# A helical minibinder at the surface of a TetR family regulator

A tyrosine stands out on the helical surface of this target, a TetR family transcriptional regulator from the Rhizobium/Agrobacterium group. Its ring meets both the first and second helices of a 66-residue minibinder, whose variants are examined below. All structures and binding outcomes here come from computation, not measurement.

Target sequence: MAEVGNTGTKRRPVQARSQKMKMAIMESTHAVMREQGVRAVTTNAVSAHSGIKVGSIYDYFPNKEAIIAEIYEEKLAQVRAFLEAGSEKIEADDWQIQLAALIRETWVYQLSIGLDRTIVDAAYYYETLFPIAQQHARLVASNYVELLSHLGSTWSHEQLFDLGISLYTLVNANWSYWRLTGTDDQIAIERQIVLTITLITPTLTASASSHSPAC

Starting binder sequence: GLTDDEEYELMLLFYLYNDLQDLINTAILLYNSASPGQIETKKYIADLIGDATYEQKKKKKKIEAI

Structure prediction before any mutation:
Amino acid sequence: MAEVGNTGTKRRPVQARSQKMKMAIMESTHAVMREQGVRAVTTNAVSAHSGIKVGSIYDYFPNKEAIIAEIYEEKLAQVRAFLEAGSEKIEADDWQIQLAALIRETWVYQLSIGLDRTIVDAAYYYETLFPIAQQHARLVASNYVELLSHLGSTWSHEQLFDLGISLYTLVNANWSYWRLTGTDDQIAIERQIVLTITLITPTLTASASSHSPAC
Amino acid sequence: GLTDDEEYELMLLFYLYNDLQDLINTAILLYNSASPGQIETKKYIADLIGDATYEQKKKKKKIEAI
Repeated sequence: MAEVGNTGTKRRPVQARSQKMKMAIMESTHAVMREQGVRAVTTNAVSAHSGIKVGSIYDYFPNKEAIIAEIYEEKLAQVRAFLEAGSEKIEADDWQIQLAALIRETWVYQLSIGLDRTIVDAAYYYETLFPIAQQHARLVASNYVELLSHLGSTWSHEQLFDLGISLYTLVNANWSYWRLTGTDDQIAIERQIVLTITLITPTLTASASSHSPAC
Repeated sequence: GLTDDEEYELMLLFYLYNDLQDLINTAILLYNSASPGQIETKKYIADLIGDATYEQKKKKKKIEAI
């Protein structure tokens, strides 16, 4: 019996090797940032940590900010995917309890993937990360538009999007407050739950004809 | 001028100060929009406004000292 396999195109080794190299550079950069702080990140420090020569790092990234930006974008995308998947499961009955659980789970998840105070501080330090944060806010707001529409809101998509931006601002501010005070994670999580539920409840219990979201 | 360490600290304090303002502004709006029957929720938000305002004043003093 003749073997028929392996006559088709395989994934090219150069693309797989390139992806593996980029991941190694990013993982080492993230580790340096977490262990030593954002200001310790240099291509020399990444080279020392990873064992990858500086010249090879420059083959993939033009500078350290580009490495940090790609890490930041990847982590934010992971959090959005987690939030979106959890949001799809929320039903109108007991939506408050289900959303509170999702907020707790999302908080734990983002810390587990390394989206912590250190990388958030980098986003304040490097202006090149500002557009990444802004796009993240718009995408999170869009997820809340979808969620609240599915839960039965009669508000317009524009009104829900404006509220979703307010929710992002609130979440970001709550993280900064937690960062500043060093309070227990549970206090910060409960604060996010109370404020989020308080902010969105009118979209599910009232007509939107005269509502003006926080501005 | 400022050293690199001082510039970094000042940048972080500036952004954290502004984030606290966003928290305070949002909390005030939520307090004003909450129904009268939401007494515990309104009290929680009022306490948050007070606490966040206090922390913001501390950060402002620290920024001015740099």

That tyrosine is target Y177. Binder helix 1 runs from target V38 and R39, past Y124 and Y177, to a nonpolar patch around L195 and L199. Helix 2 lies alongside it, reaching target T181, R191 and V194. Each step mutates the working design, meaning the best binder so far, and is judged against it.

## The aromatic contacts of helix 1

Step 1 makes the mutation Y15H, and predicted affinity increases greatly. Like the tyrosine it replaces, histidine rests against target Y124, and binder M11, a turn away, now reaches that residue too. The smaller ring may let the helix settle more closely around Y124. Y15H is carried into the working design.

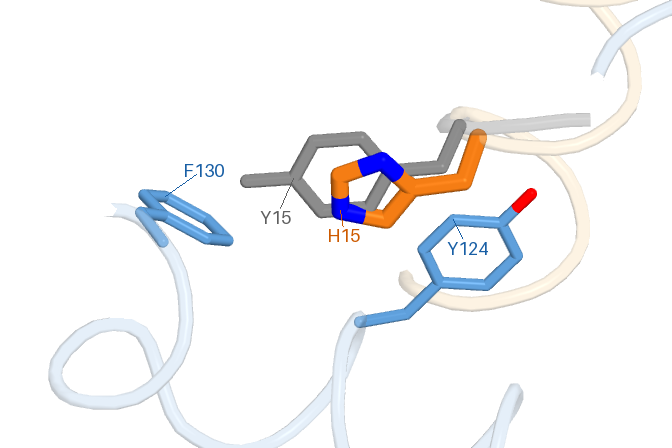
Y15H beside target Y124 and F130, with the old side chain in gray, the new one in orange and target residues in blue. Here and below, any dashes link polar atoms that lie close in one sampled model; the text counts only contacts that most of the models share.

In step 2, Y8H is predicted to be strongly deleterious. Binder Y8 lies against target V38, R39 and Y125, whereas the histidine variant cannot be placed reliably on the target. Histidine is smaller and more polar than tyrosine and probably covers this patch poorly. The same substitution can thus have opposite effects two turns apart.

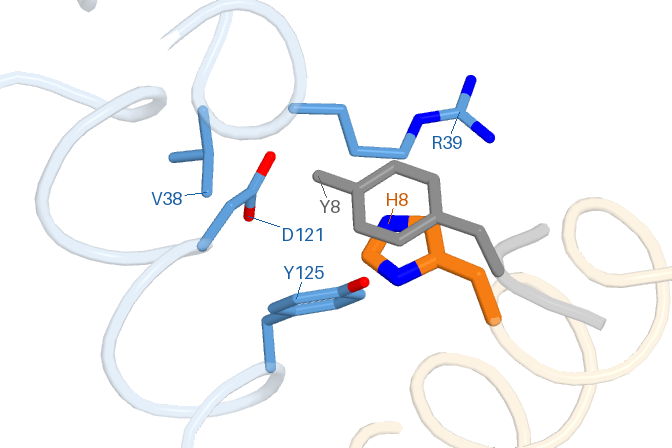
Y8H among target V38, R39, D121 and Y125.

## The hydrophobic face and its borders

Step 3 combines Y44M and D51I in helix 2, and the variant underperforms badly in silico. Binder Y44 leans on target R191 and V194, while D51 only grazes Y177. After the change, no dependable binding mode emerges. Losing the broad ring is a plausible cause, but the two mutations cannot be separated.

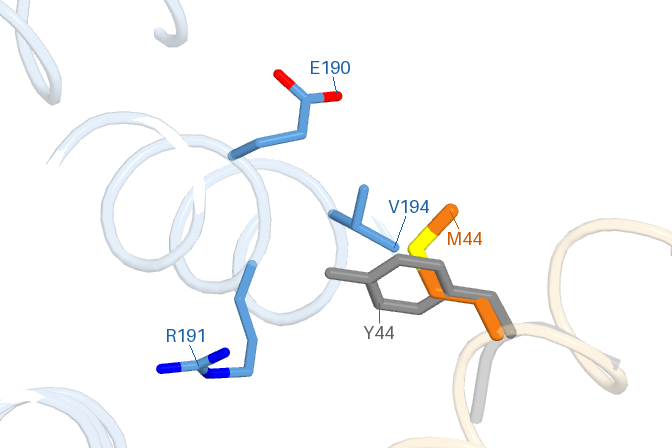
Y44M, overlaid on the working design's pose, near target E190, R191 and V194.

Step 4, L20K, is predicted to destabilize the complex severely. The leucine sits midway along helix 1 against target Y177 and L180, and with lysine the binder's position becomes uncertain. Burying a charge between a ring and an aliphatic side chain would cost it water without supplying a partner, which likely explains the result.

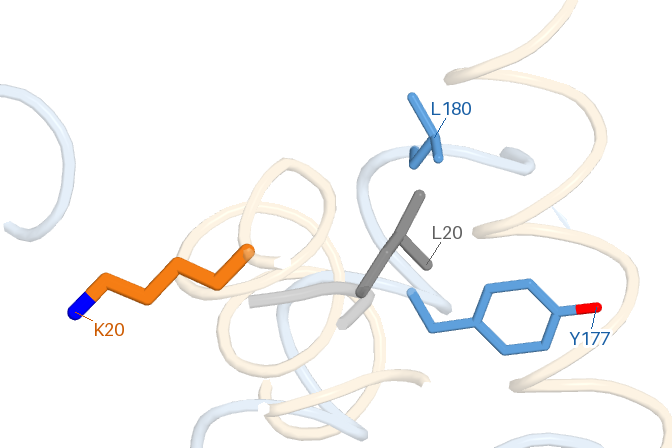
L20K, superimposed on the working design's pose, with target Y177 and L180.

With M11F in step 5, predicted affinity decreases. Methionine touches both target Y124 and Y125, but phenylalanine keeps only Y125. A flexible chain seems better able to span these tyrosines than a rigid ring, and the working design retains M11.

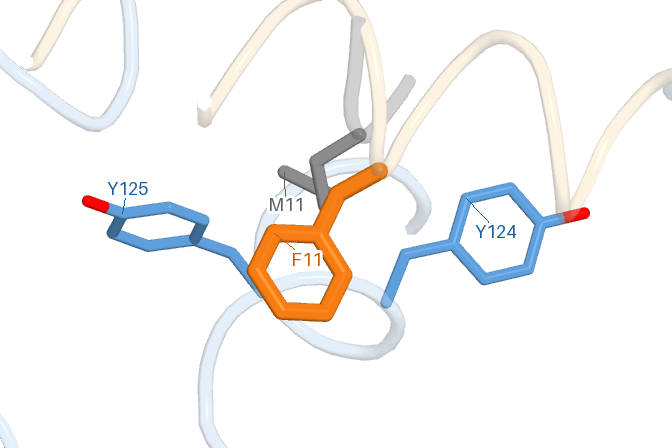
M11F next to target Y124 and Y125.

Step 6 pairs T26V with L30Y and is predicted to be very harmful. Toward the end of helix 1, binder T26 meets target L170, and L30 fits against L195, T198 and L199. The double mutant has no well-defined placement. Valine is close to threonine in size, so crowding by the tyrosine is a reasonable suspicion, although neither mutation is tested alone.

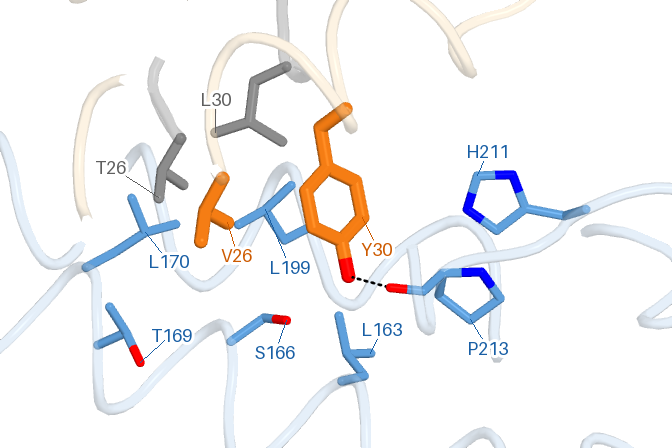
T26V and L30Y with nearby target residues, including S166, T169, L170 and L199.

## The R39 edge and the helix 2 flank

Step 7 introduces D5E and H15I, and predicted affinity falls sharply. Binder D5 forms a salt bridge with target R39, and H15 adjoins Y124, but the variant's modelled complex is too uncertain to show new contacts. Glutamate keeps the charge while extending its reach, and isoleucine exchanges a flat ring for a branched chain. Either could upset the fit.

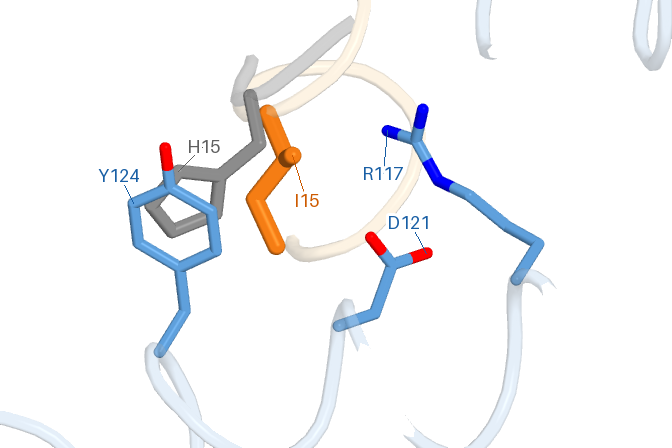
H15I near target R117, D121 and Y124.

In step 8, Y8F is predicted to be neutral. Phenylalanine preserves the contacts with target V38, R39 and Y125, so the hydroxyl appears dispensable. Together with Y8H, this suggests that the patch suits a six-membered, largely nonpolar ring. The working design keeps Y8.

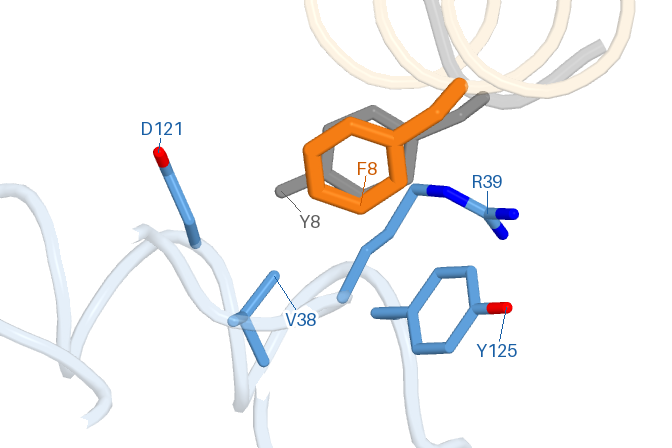
Y8F among target V38, R39, D121 and Y125.

Step 9, Y8I with E55I, underperforms by a wide margin in silico. It removes the ring beside target V38, R39 and Y125, along with the helix 2 glutamate lying against Y177 and T181. No trustworthy pose remains. Isoleucine may lack the shape or reach needed at either site, and the blame cannot be divided.

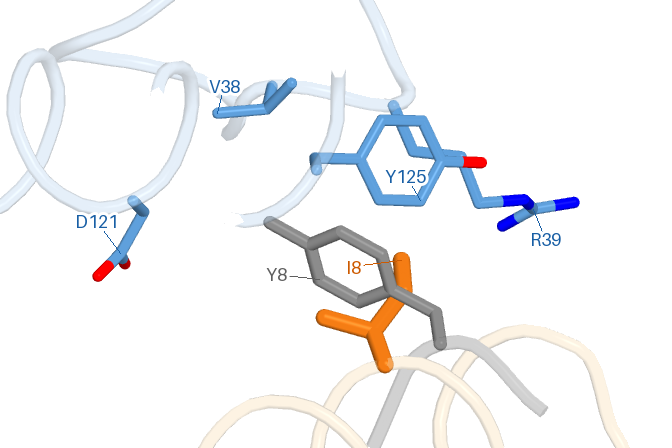
Y8I with target V38, R39, D121 and Y125.

Step 10 joins Y8F to A52Q, a combination predicted to be highly deleterious. The contacts of binder Y8 near target R39, and of A52 with target Y177, give way to an unresolved interface. Because Y8F alone is neutral, A52Q is the likely cause. A long, polar glutamine may not fit where a methyl group meets the ring.

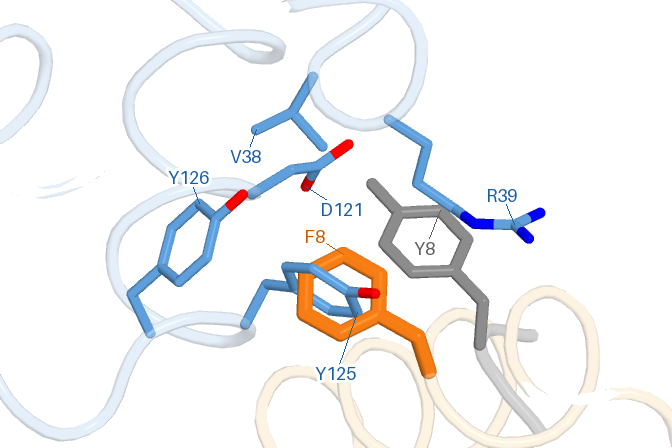
Y8F in the double mutant, laid onto the working design's pose, with target V38, R39, Y125 and Y126.

## The middle of helix 1

Step 11 makes D19N, and predicted affinity drops steeply. Binder D19 hydrogen-bonds to target Y124 and S176, whereas the asparagine variant finds no convincing position. The two side chains are similar in size, but the amide loses the charge and replaces an accepting oxygen with a donor. This polar cluster apparently prefers a carboxylate.

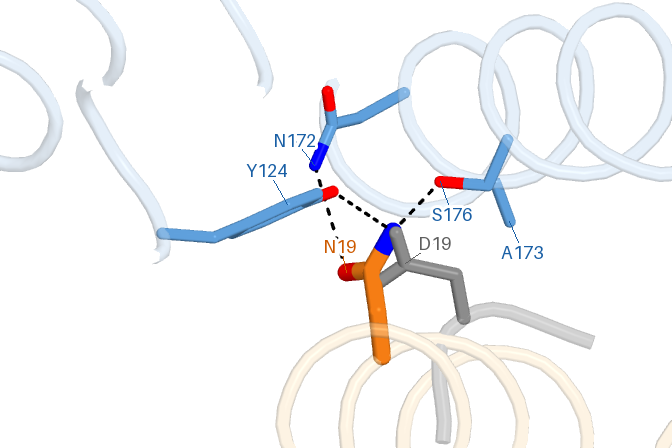
D19N amid target Y124, N172, A173 and S176.

In step 12, D22G and L23F together are predicted to destabilize the complex greatly. Glycine gives up the aspartate's contact with target T169 and is also a poor helix former. Where leucine meets target Y177, phenylalanine additionally reaches L170, A173, N174 and L195. On helix 2, binder I45 gains target L195, while Y44 loses R191 and L48 loses Y177. This pair alone does not reveal which mutation does the damage.

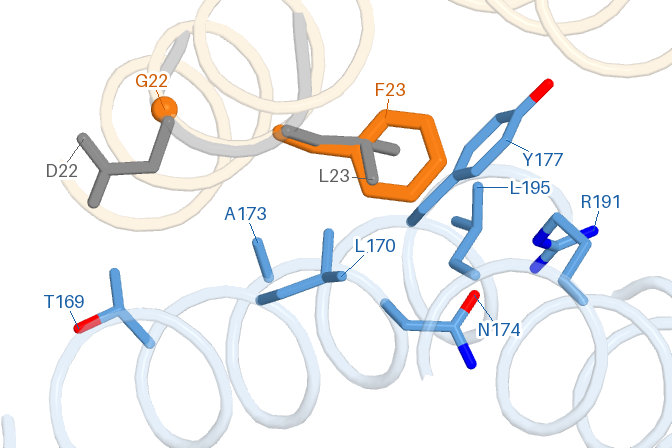
D22G and L23F with target residues including T169, L170, A173, Y177 and L195.

Step 13, D22N, is predicted to be very harmful. Asparagine still touches target T169, and binder D19 adds a contact with A173, so the contacts do not explain the loss. The negative charge may matter in a way they do not show.

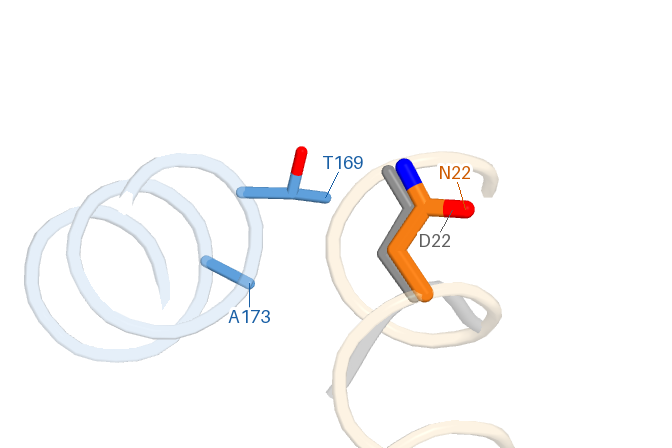
D22N beside target T169 and A173.

Step 14 takes L23F alone, and it underperforms heavily in silico. The ring again spreads beyond target Y177 to L170, A173, N174 and L195, while binder I45 gains L195 and L48 parts from Y177. L23F is therefore enough for a large loss without D22G, perhaps because its bulk disturbs the seating of helix 2. Touching more residues need not mean fitting better.

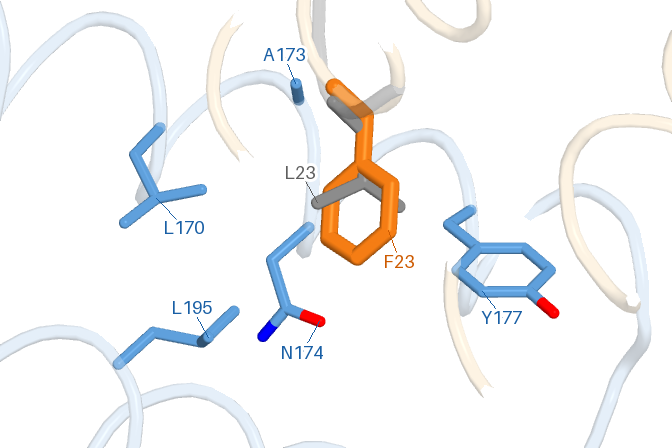
L23F surrounded by target L170, A173, N174, Y177 and L195.

## Along the target helix from T169 to T181

Step 15 introduces E55P, which is predicted to be severely deleterious. The glutamate lies along target Y177 and T181, and with proline the binder has no reliable orientation. Proline lacks the backbone NH needed for helical hydrogen bonding, so it probably distorts helix 2 as well as shortening the side chain's reach.

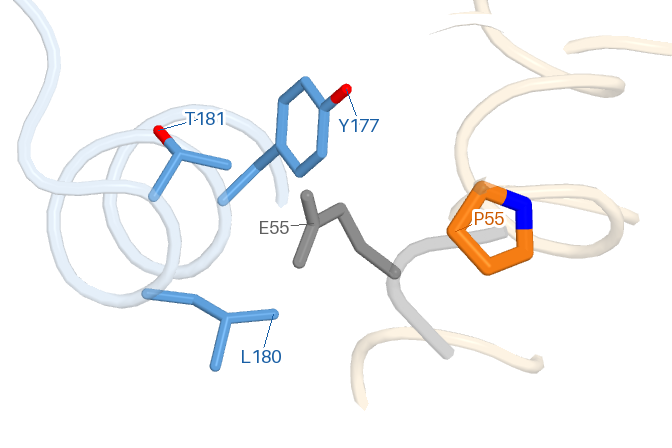
E55P, overlaid on the working design's pose, near target Y177, L180 and T181.

Step 16 combines T26L and A52V, and the variant outperforms the working design in silico. Leucine keeps the threonine's contact with target L170 and adds T169, while valine stays against Y177 as alanine does. Binder I45 gains target L195 and L48 loses Y177, but those shifts also accompany L23F and so cannot by themselves explain either outcome. A modest increase in nonpolar surface may be what helps, though neither mutation can be credited alone. Both are carried forward.

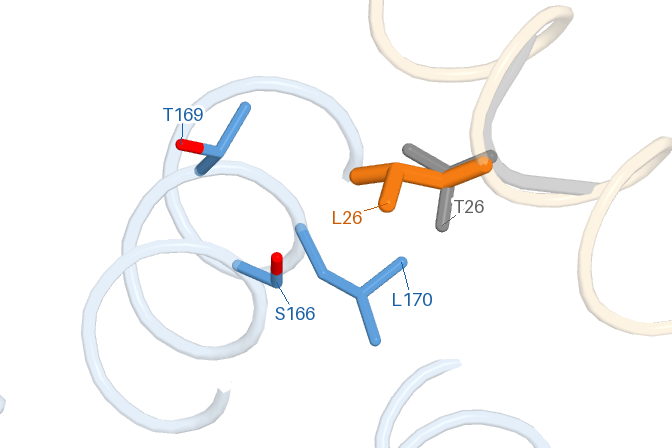
T26L with target S166, T169 and L170.

In step 17, K59V is predicted to be beneficial. The helix 2 lysine lies against target L180, which the shorter valine only brushes, and binder L16 now makes contact with that leucine. Withdrawing a long, charged side chain may leave L180 free for a better-matched nonpolar partner. K59V joins the working design.

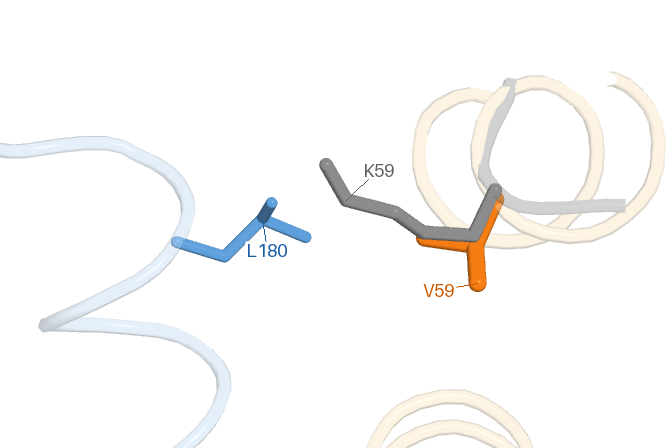
K59V beside target L180.

## The interface as a whole

The best design overall carries Y15H, T26L, A52V and K59V. It far outperforms the starting binder in silico, and its interface is predicted with confidence.

Final binder sequence: GLTDDEEYELMLLFHLYNDLQDLINLAILLYNSASPGQIETKKYIADLIGDVTYEQKKVKKKIEAI

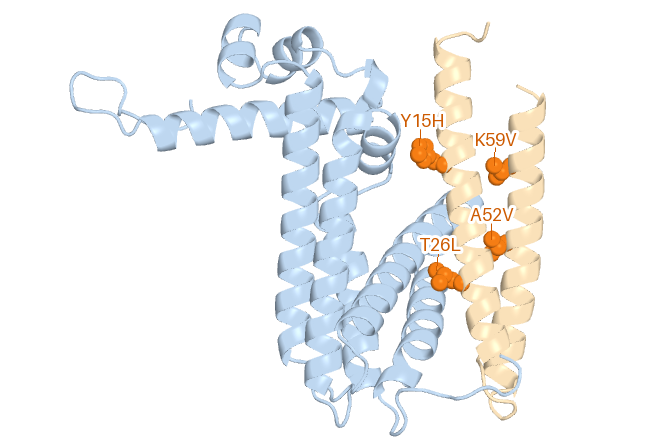
The final complex, with the target in pale blue, the binder in pale orange and side chains that differ from the start as orange spheres.

Near the start of helix 1, the predictions favor tyrosine or phenylalanine at binder position 8, against target V38, R39 and Y125, with the neighboring D5 salt bridge retained. Around target Y124, they prefer methionine to phenylalanine at binder position 11 and histidine to tyrosine at 15. In the middle of the helix, they favor aspartate both at 19, which hydrogen-bonds to target Y124, N172 and S176 in the final model, and at 22, beside target T169.

Around target Y177 and L180, the favored binder side chains are aliphatic and moderate in size: leucine at 20 and 23, valine at 59, and valine at 52 in combination with leucine at 26, which covers target L170. Binder L30, Y44 and E55 complete the surface, although the evidence for the first two comes only from paired mutations. The predictions argue against histidine at 8, amides in place of the central aspartates, a positive charge at 20, a bulky ring at 23, proline at 55 and, probably, a long polar side chain at 52.